The binder covered a mostly helical surface of nematode profilin, an actin-binding protein, where the target's N-terminal and C-terminal helices lie together. All structures and binding effects described here were computed, and none was measured.

Target sequence: MSGWNAYIDTMTGSAPSIKRAAIVGAADGAVWARTEDTNQFKASEVELKAFVALFDDITNVPSKGADIEGVHYVVPRVEESLIFGKKENTGFFAAKTKSAVLIAVYEGPNEVASQVRKAVESMQTYLTSAGY

Starting sequence of the 94-residue minibinder: SLADRRFEAFARDAVLRLAADPGDRALKRRVVRASAKNPNGARILAAVLRDARDAGKITENQKISIHALGFIGFLYAEMGSEEFGDRLLDRLPN

This is the structural model for those sequences.
């Protein structure tokens, strides 16, 4: 068990509407930690490699959408290092740091989305301050 | 500042003690709370952990695990309750 599991447990605990989450390597999409068991984050190596590469051409992501866990999301907008994806009553926020991409998948209305975004951005800020 | 130096000294000792005894939940709580109370807590803890890792005193996995206590402290400082921080700490394995 990697020490990164503590970060997953902390983030999901801070925003209970997060159903699944992962921390993956920014260069290769390799899974550093993920939610497991009944809430296992399920994405293939090929899918995650493509997913993290979206950050390399972020301004074109809204026109493409994003695929994660075999689900295609519309991407209404991006910021410099943050992608928001939406499909029906579910969505994701993904944020990039120097070495990692932080992914949280949630269910619920817009009020829930803001809590999930804040949780993901807080971890992004914290890991960035730590040199990740 | 004096507060920063005091937290740094505390953190240097706490990191080594937690590496030797990862089940010391009371010490984990002290790290979370002390980090949350210092505006530079996250930065100082990161530097202390980096120094201990570079000196070979802790493993990379121990560095990452103990650093997550600082993340709880960071969230606690943003959200503002000891109960919130304690709940997050309770989710971590001993």
């Amino acid at each position: 068990m990697s020490g990164w599991n503590a970060y997953i447990d902390t983030m999901t605990g801070s925003a209970p509407s997060i159903k699944r989450a992962a921390i993956v390597g920014a260069a290769d999409g390799a899974v550093w930690a993920r939610t497991e068991d009944t809430n296992q984050f399920k994405a293939s190596e090929v899918e995650l490699k493509a997913f993290v590469a979206l950050f390399d051409d972020i301004t074109n992501v809204p026109s493409k959408g994003a695929d994660i866990e075999g689900v295609h999301y519309v991407v209404p907008r991006v910021e410099e290092s943050l992608i928001f994806g939406k499909k029906e009553n579910t969505g994701f926020f993904a944020a990039k740091t120097k070495s990692a991409v932080l992914i949280a998948v949630y269910e619920g209305p817009n009020e829930v989305a803001s809590q999930v975004r804040k949780a993901v951005e807080s971890m992004q800020t914290y890991l960035t301050s730590a040199g990740y | 500042s004096l507060a920063d130096r005091r937290f740094e000294a505390f953190a240097r000792d706490a990191v080594l003690r937690l590496a030797a005894d990862p089940g010391d939940r009371a010490l984990k709580r002290r790290v979370v709370r002390a980090s949350a109370k210092n505006p530079n807590g996250a930065r100082i803890l990161a530097a202390v952990l980096r120094d201990a890792r570079d000196a070979g005193k802790i493993t990379e996995n121990q560095k990452i695990s103990i650093h997550a206590l600082g993340f709880i402290g960071f969230l606690y400082a943003e959200m503002g309750s000891e109960e919130f921080g304690d709940r997050l700490l309770d989710r971590l394995p001993n």

The binder's helix 4 lay across this surface, flanked by helices 3 and 5. Each variant was made from the running best and compared with it.

## Variant 1: L75Q

Binder L75, in helix 4, only grazed target T10, S14 and S122. Applied to the starting design, L75Q was predicted to disfavor binding strongly. The glutamine hydrogen-bonded to S14 and S122, while binder M79 left target K118. The new bonds probably did not repay the cost of removing water from an amide.

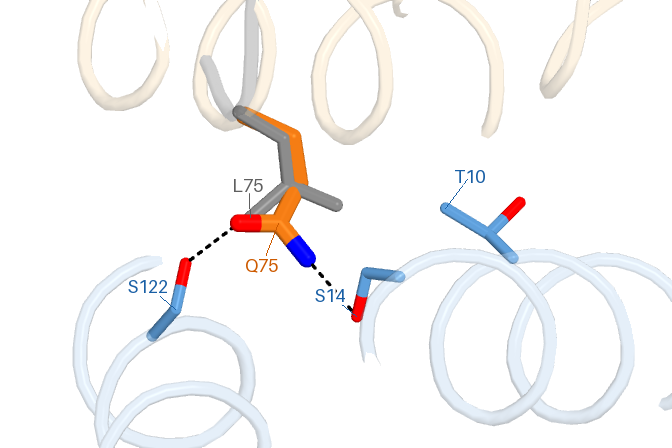
L75Q near target T10, S14 and S122, with the old side chain gray, the new one orange and target residues blue. These views use one predicted model apiece and draw its polar contacts as dashes; the text goes by what most predictions agree on, which may be fewer bonds.

## Variant 2: H67L

Binder H67, in helix 4, hydrogen-bonded to target Y7 and Y126 and rested against Y126 and A130. The binder bearing H67L outperformed the running best in prediction, and the replacement was carried forward. Leucine gave up the side-chain bond to Y126 but reached target Y132, which also gained a hydrogen bond from binder E60. This tyrosine-lined patch seemed to suit a nonpolar side chain.

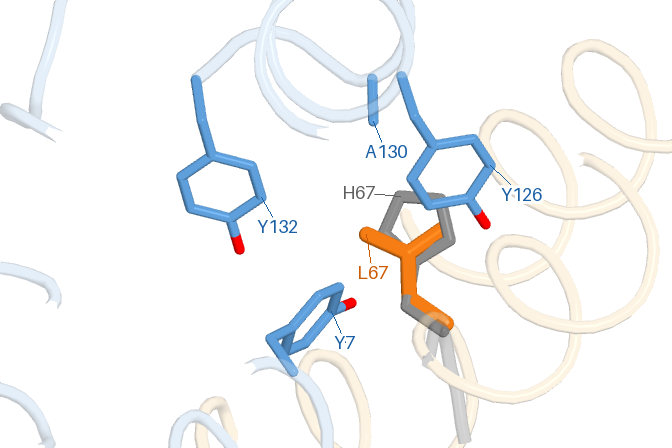
H67L among target Y7, Y126, A130 and Y132.

## Variant 3: L67R/F84S

Binder L67 touched target Y126, A130 and Y132, and F84, in helix 5, touched target S14. Taken as a pair, L67R/F84S appeared in the model to disfavor binding greatly. Arginine lost Y132, and serine made no lasting contact. Either a partly buried charge or the missing ring could have been responsible.

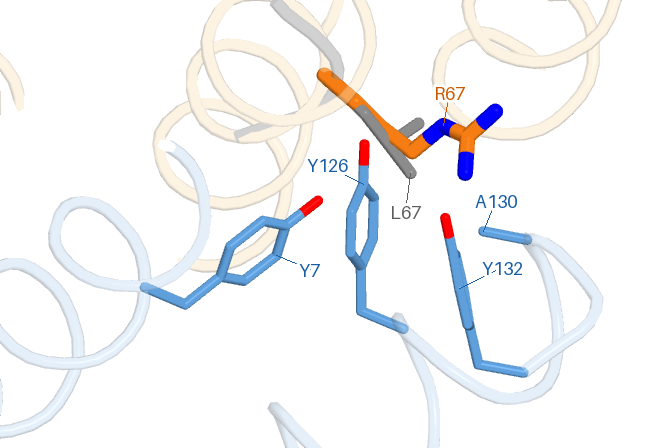
L67R beside target Y7, Y126, A130 and Y132.

## Variant 4: E60D/L67M

In helix 4, binder E60 hydrogen-bonded to target Y132, which L67 also touched. In a word, the prediction for E60D/L67M was neutral. The shorter aspartate lost the bond, while methionine kept leucine's contacts, suggesting that a flexible nonpolar chain could serve here.

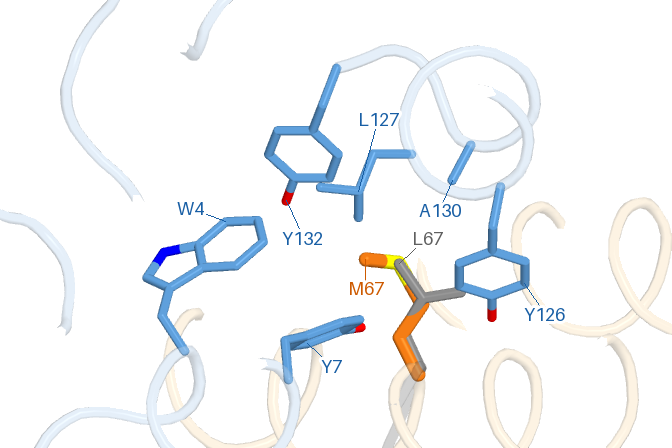
L67M with target Y126, A130, Y132 and their neighbors.

## Variant 5: A68V

Binder A68, in helix 4, sat against target Y7. With A68V, predicted binding moved in neither direction. Valine added contact with target A6, so there seemed to be room for a slightly larger group, though no reward.

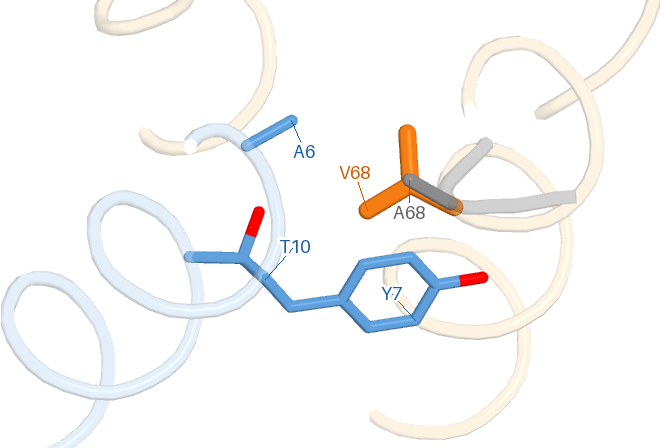
A68V next to target A6, Y7 and T10.

## Variant 6: L67I/L88Q

Binder L67 met target Y126, A130 and Y132, while L88, in helix 5, covered target G13 and S14. Variant L67I/L88Q gave a large loss in predicted affinity. Isoleucine traded Y132 for target Y7, and glutamine shifted to target T10 and the D9 backbone. Altered branching, lost nonpolar cover or both may have contributed.

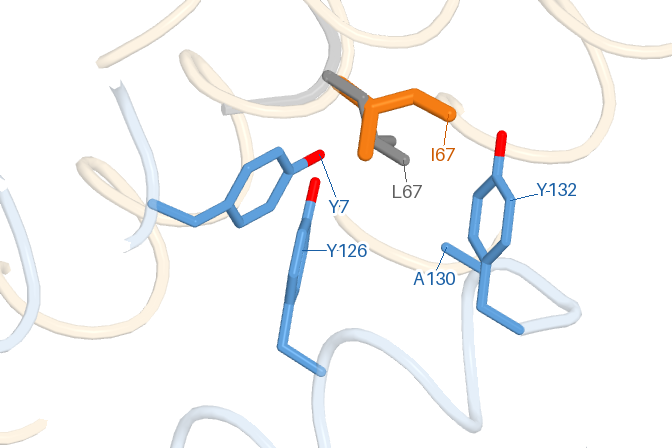
L67I among target Y7, Y126, A130 and Y132.

## Variant 7: F71L

Binder F71, in helix 4, bridged both target helices through Y7, T10, S122, M123 and Y126. Applied to the running best, F71L was predicted to disfavor binding. Leucine kept all these partners except S122, and binder I72 lost T10. The smaller side chain probably filled the space less completely than the ring.

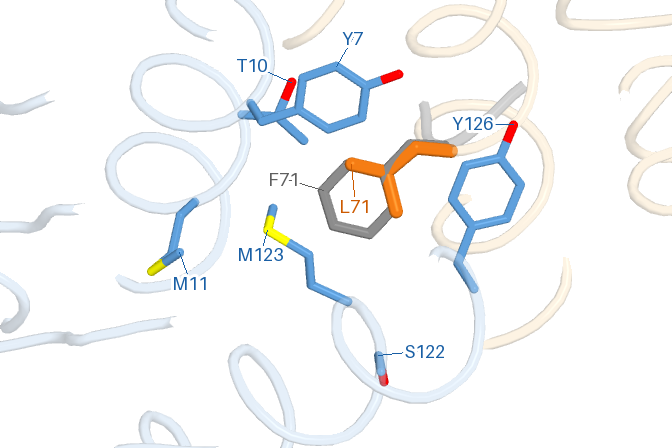
F71L amid target Y7, T10, M11, S122, M123 and Y126.

## Variant 8: N61D

Binder N61, in helix 4, touched target S2 and hydrogen-bonded to the G3 backbone. The binder bearing N61D was predicted to perform like the running best. Aspartate lost S2 but, being similar in shape, kept the bond, which may explain the tolerance.

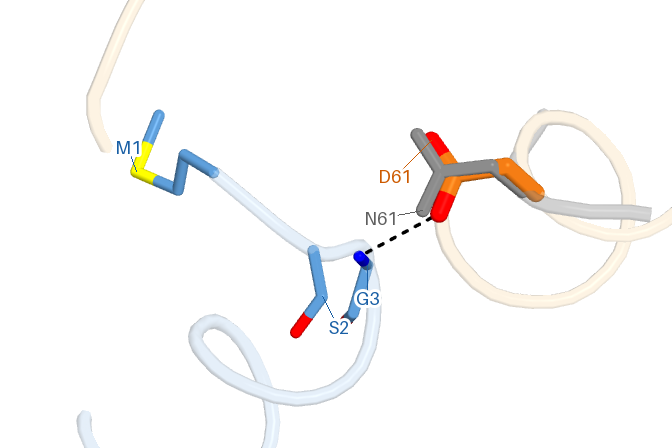
N61D by target M1, S2 and G3.

## Variant 9: K63I/G70V

In helix 4, binder K63 brushed target Y132, and G70 brushed target Y126. Taken together, K63I/G70V appeared to disfavor modelled binding severely. Isoleucine remained peripheral, but valine pressed on Y126, which lost its hydrogen bond to the binder's F71 backbone. Crowding at position 70 was a plausible cause, although neither replacement was tested alone.

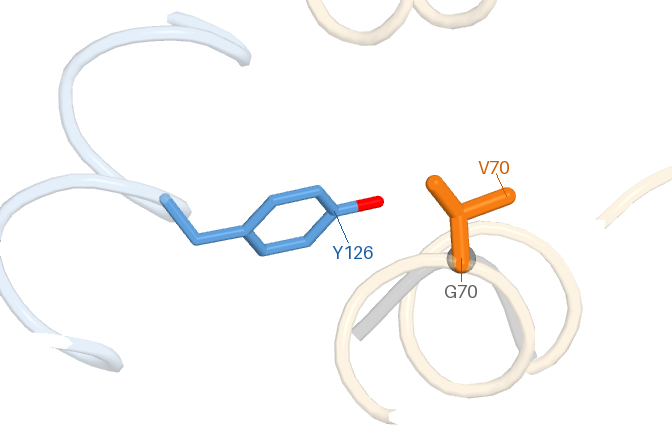
G70V facing target Y126.

## Variant 10: R50K

Binder R50, in helix 3, scarcely reached target A130. The computed effect of R50K was, in a word, neutral. Lysine kept the charge and made no persistent contact, as might be expected at the rim of an interface.

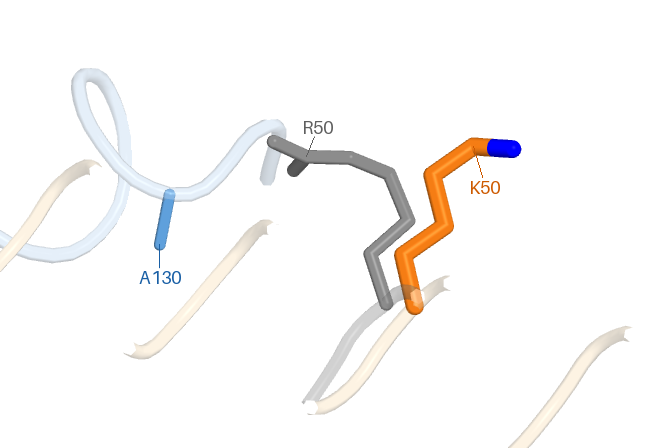
R50K near target A130.

## Variant 11: L92I

Binder L92, in the C-terminal loop, leaned on target A6. Predicted binding with L92I stayed about level. Isoleucine made the same contact, so branching apparently mattered little here.

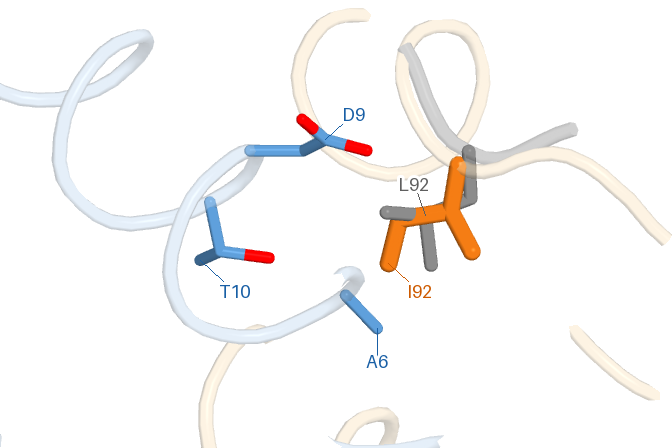
L92I alongside target A6, D9 and T10.

## Variant 12: I72R

Binder I72, in helix 4, lay against target T10. Variant I72R gave parity in predicted affinity. Arginine preserved the packing and added a hydrogen bond to T10, whose benefit may have been offset by the cost of shedding water.

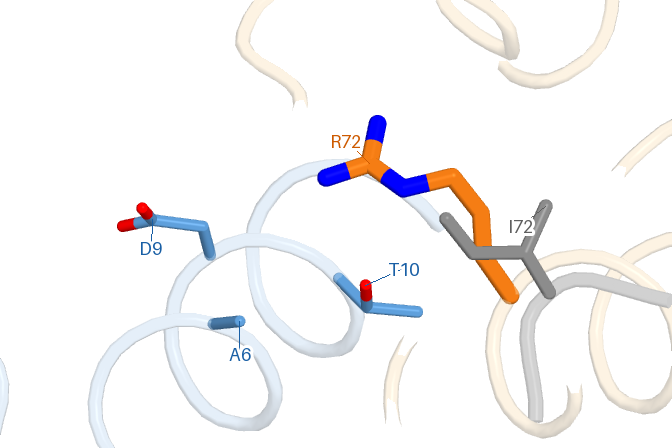
I72R beside target A6, D9 and T10.

## Variant 13: S65N/A68W

In helix 4, binder S65 skimmed target G3, and A68 contacted target Y7. Applied to the running best, S65N/A68W was computed to disfavor binding. Asparagine stayed marginal, while tryptophan hydrogen-bonded to target T10 and the A6 backbone, and binder I72 lost T10. The bulky ring may have disturbed its neighbors, though S65N could not be excluded.

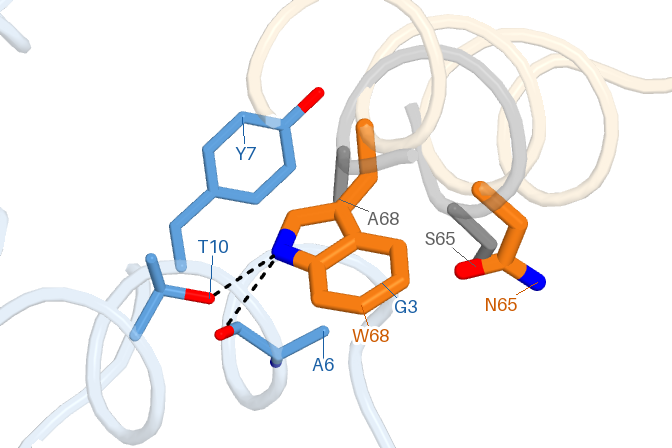
S65N/A68W with target G3, A6, Y7 and T10.

## Variant 14: N61K

Binder N61 still engaged target S2 and the G3 backbone. Taken on its own, N61K appeared neutral for predicted binding. Lysine kept S2 and lost the hydrogen bond, the reverse of aspartate, so neither contact seemed essential.

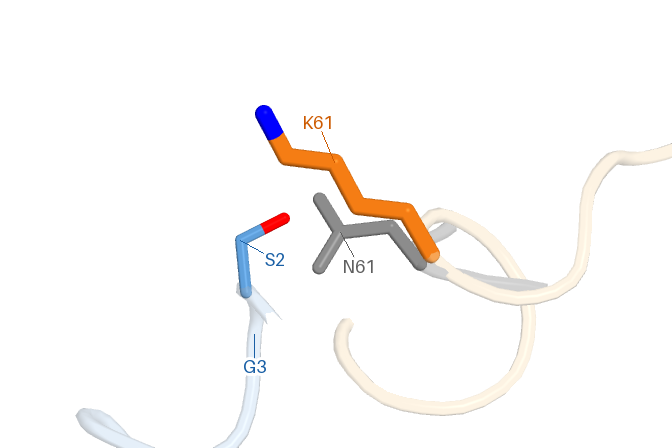
N61K next to target S2 and G3.

## Variant 15: I64V

Binder I64, in helix 4, nestled against target G3, W4 and Y7. One word summed up the prediction for I64V: neutral. Valine retained these partners, probably because it shares isoleucine's branching at the beta carbon.

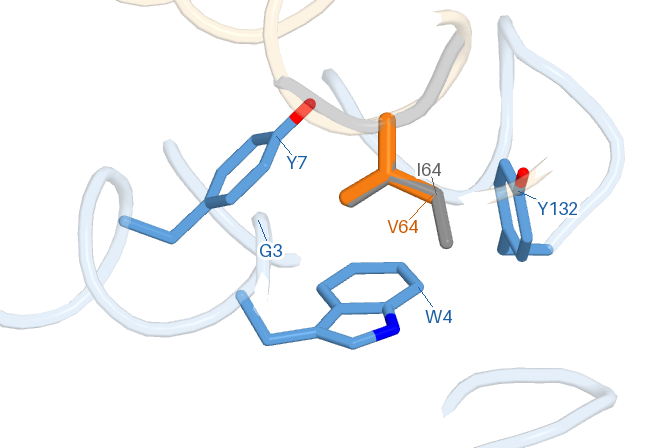
I64V among target G3, W4, Y7 and Y132.

## Variant 16: A46G

Binder A46, in helix 3, rested on target A130. With A46G, predicted binding moved upward, and the replacement joined H67L in the running best. Glycine hardly touched A130, binder A42 gained target S129, and binder E60 lost its bond to target Y132. Removing the methyl group may have let helix 3 settle more comfortably.

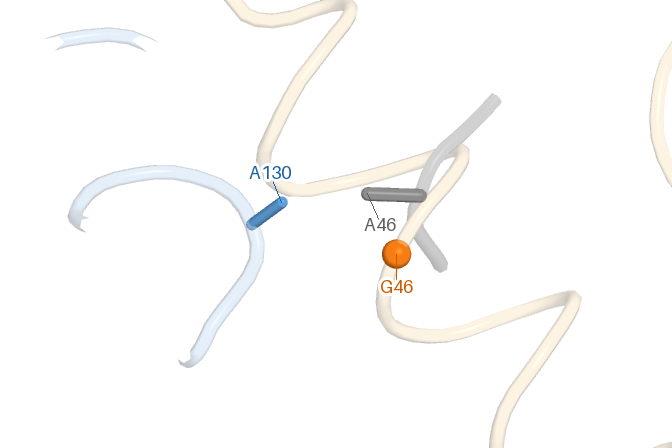
A46G opposite target A130.

## Variant 17: R91L

Binder R91, in helix 5, hydrogen-bonded to target T12 and the D9 backbone and covered G13. Variant R91L left predicted affinity about unchanged. Leucine only grazed D9 and G13, suggesting that arginine's bonds had been worth little more than bonds to water.

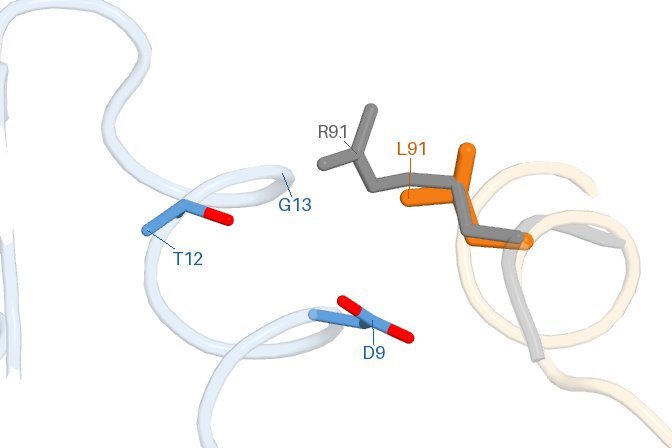
R91L near target D9, T12 and G13.

## Variant 18: I64L/L67M

Binder I64 contacted target G3, W4 and Y7, and L67 contacted target Y126, A130 and Y132. Applied to the running best, I64L/L67M was predicted to disfavor binding. Packing against Y7 passed from position 64 to the methionine, and binder A42 lost target S129. Since L67M had been tolerated alongside E60D, lost beta branching at 64 was the likelier cause, though unproven.

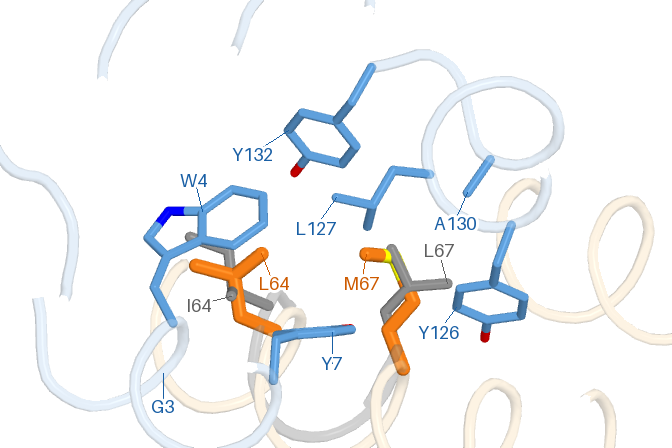
I64L/L67M with target G3, W4, Y7, Y126, A130 and Y132.

## Variant 19: Y76M/M79E

In helix 4 of the running best, Y76 had no stable target contact, and M79 again lay against target K118. The binder bearing Y76M/M79E was predicted to outperform the running best, and both replacements were kept. Neither new residue held a target contact, but binder E78 formed a salt bridge with K118. Extra negative charge near this lysine may have helped. However, the same bridge appeared with F71L and R50K without a gain, so contacts alone did not explain the result.

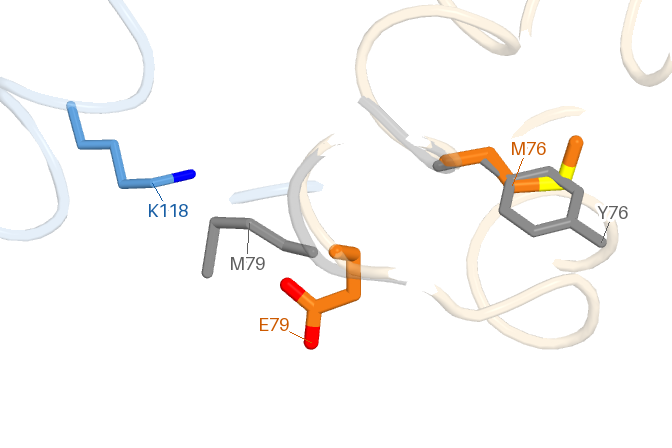
Y76M/M79E near target K118.

## What this target wanted

The best design overall carried A46G/H67L/Y76M/M79E. It was predicted to bind far better than the start, with a confidently modelled interface.

Final sequence: SLADRRFEAFARDAVLRLAADPGDRALKRRVVRASAKNPNGARILGAVLRDARDAGKITENQKISILALGFIGFLMAEEGSEEFGDRLLDRLPN

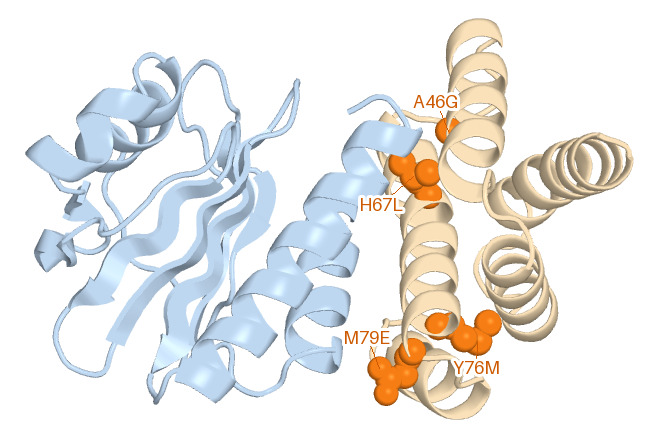
The final complex, with the target pale blue, the binder pale orange and side chains that differ from the start as orange spheres.

The predictions favored a nonpolar core on binder helix 4: isoleucine or valine at 64 against target W4 and Y7, leucine or perhaps methionine at 67 against target Y126, A130 and Y132, phenylalanine at 71 between the target helices, and leucine over glutamine at 75. They also favored small residues at close approaches, with glycine at 46, alanine or valine at 68, and probably glycine at 70. Support for retaining binder F84 and L88 over target S14, and for negative charge near target K118, came only from paired replacements.

Binder positions 50, 61, 72, 91 and 92 tolerated the replacements tried. The predictions argued against putting polar groups in the core or bulk in tight spaces, even where doing so added hydrogen bonds.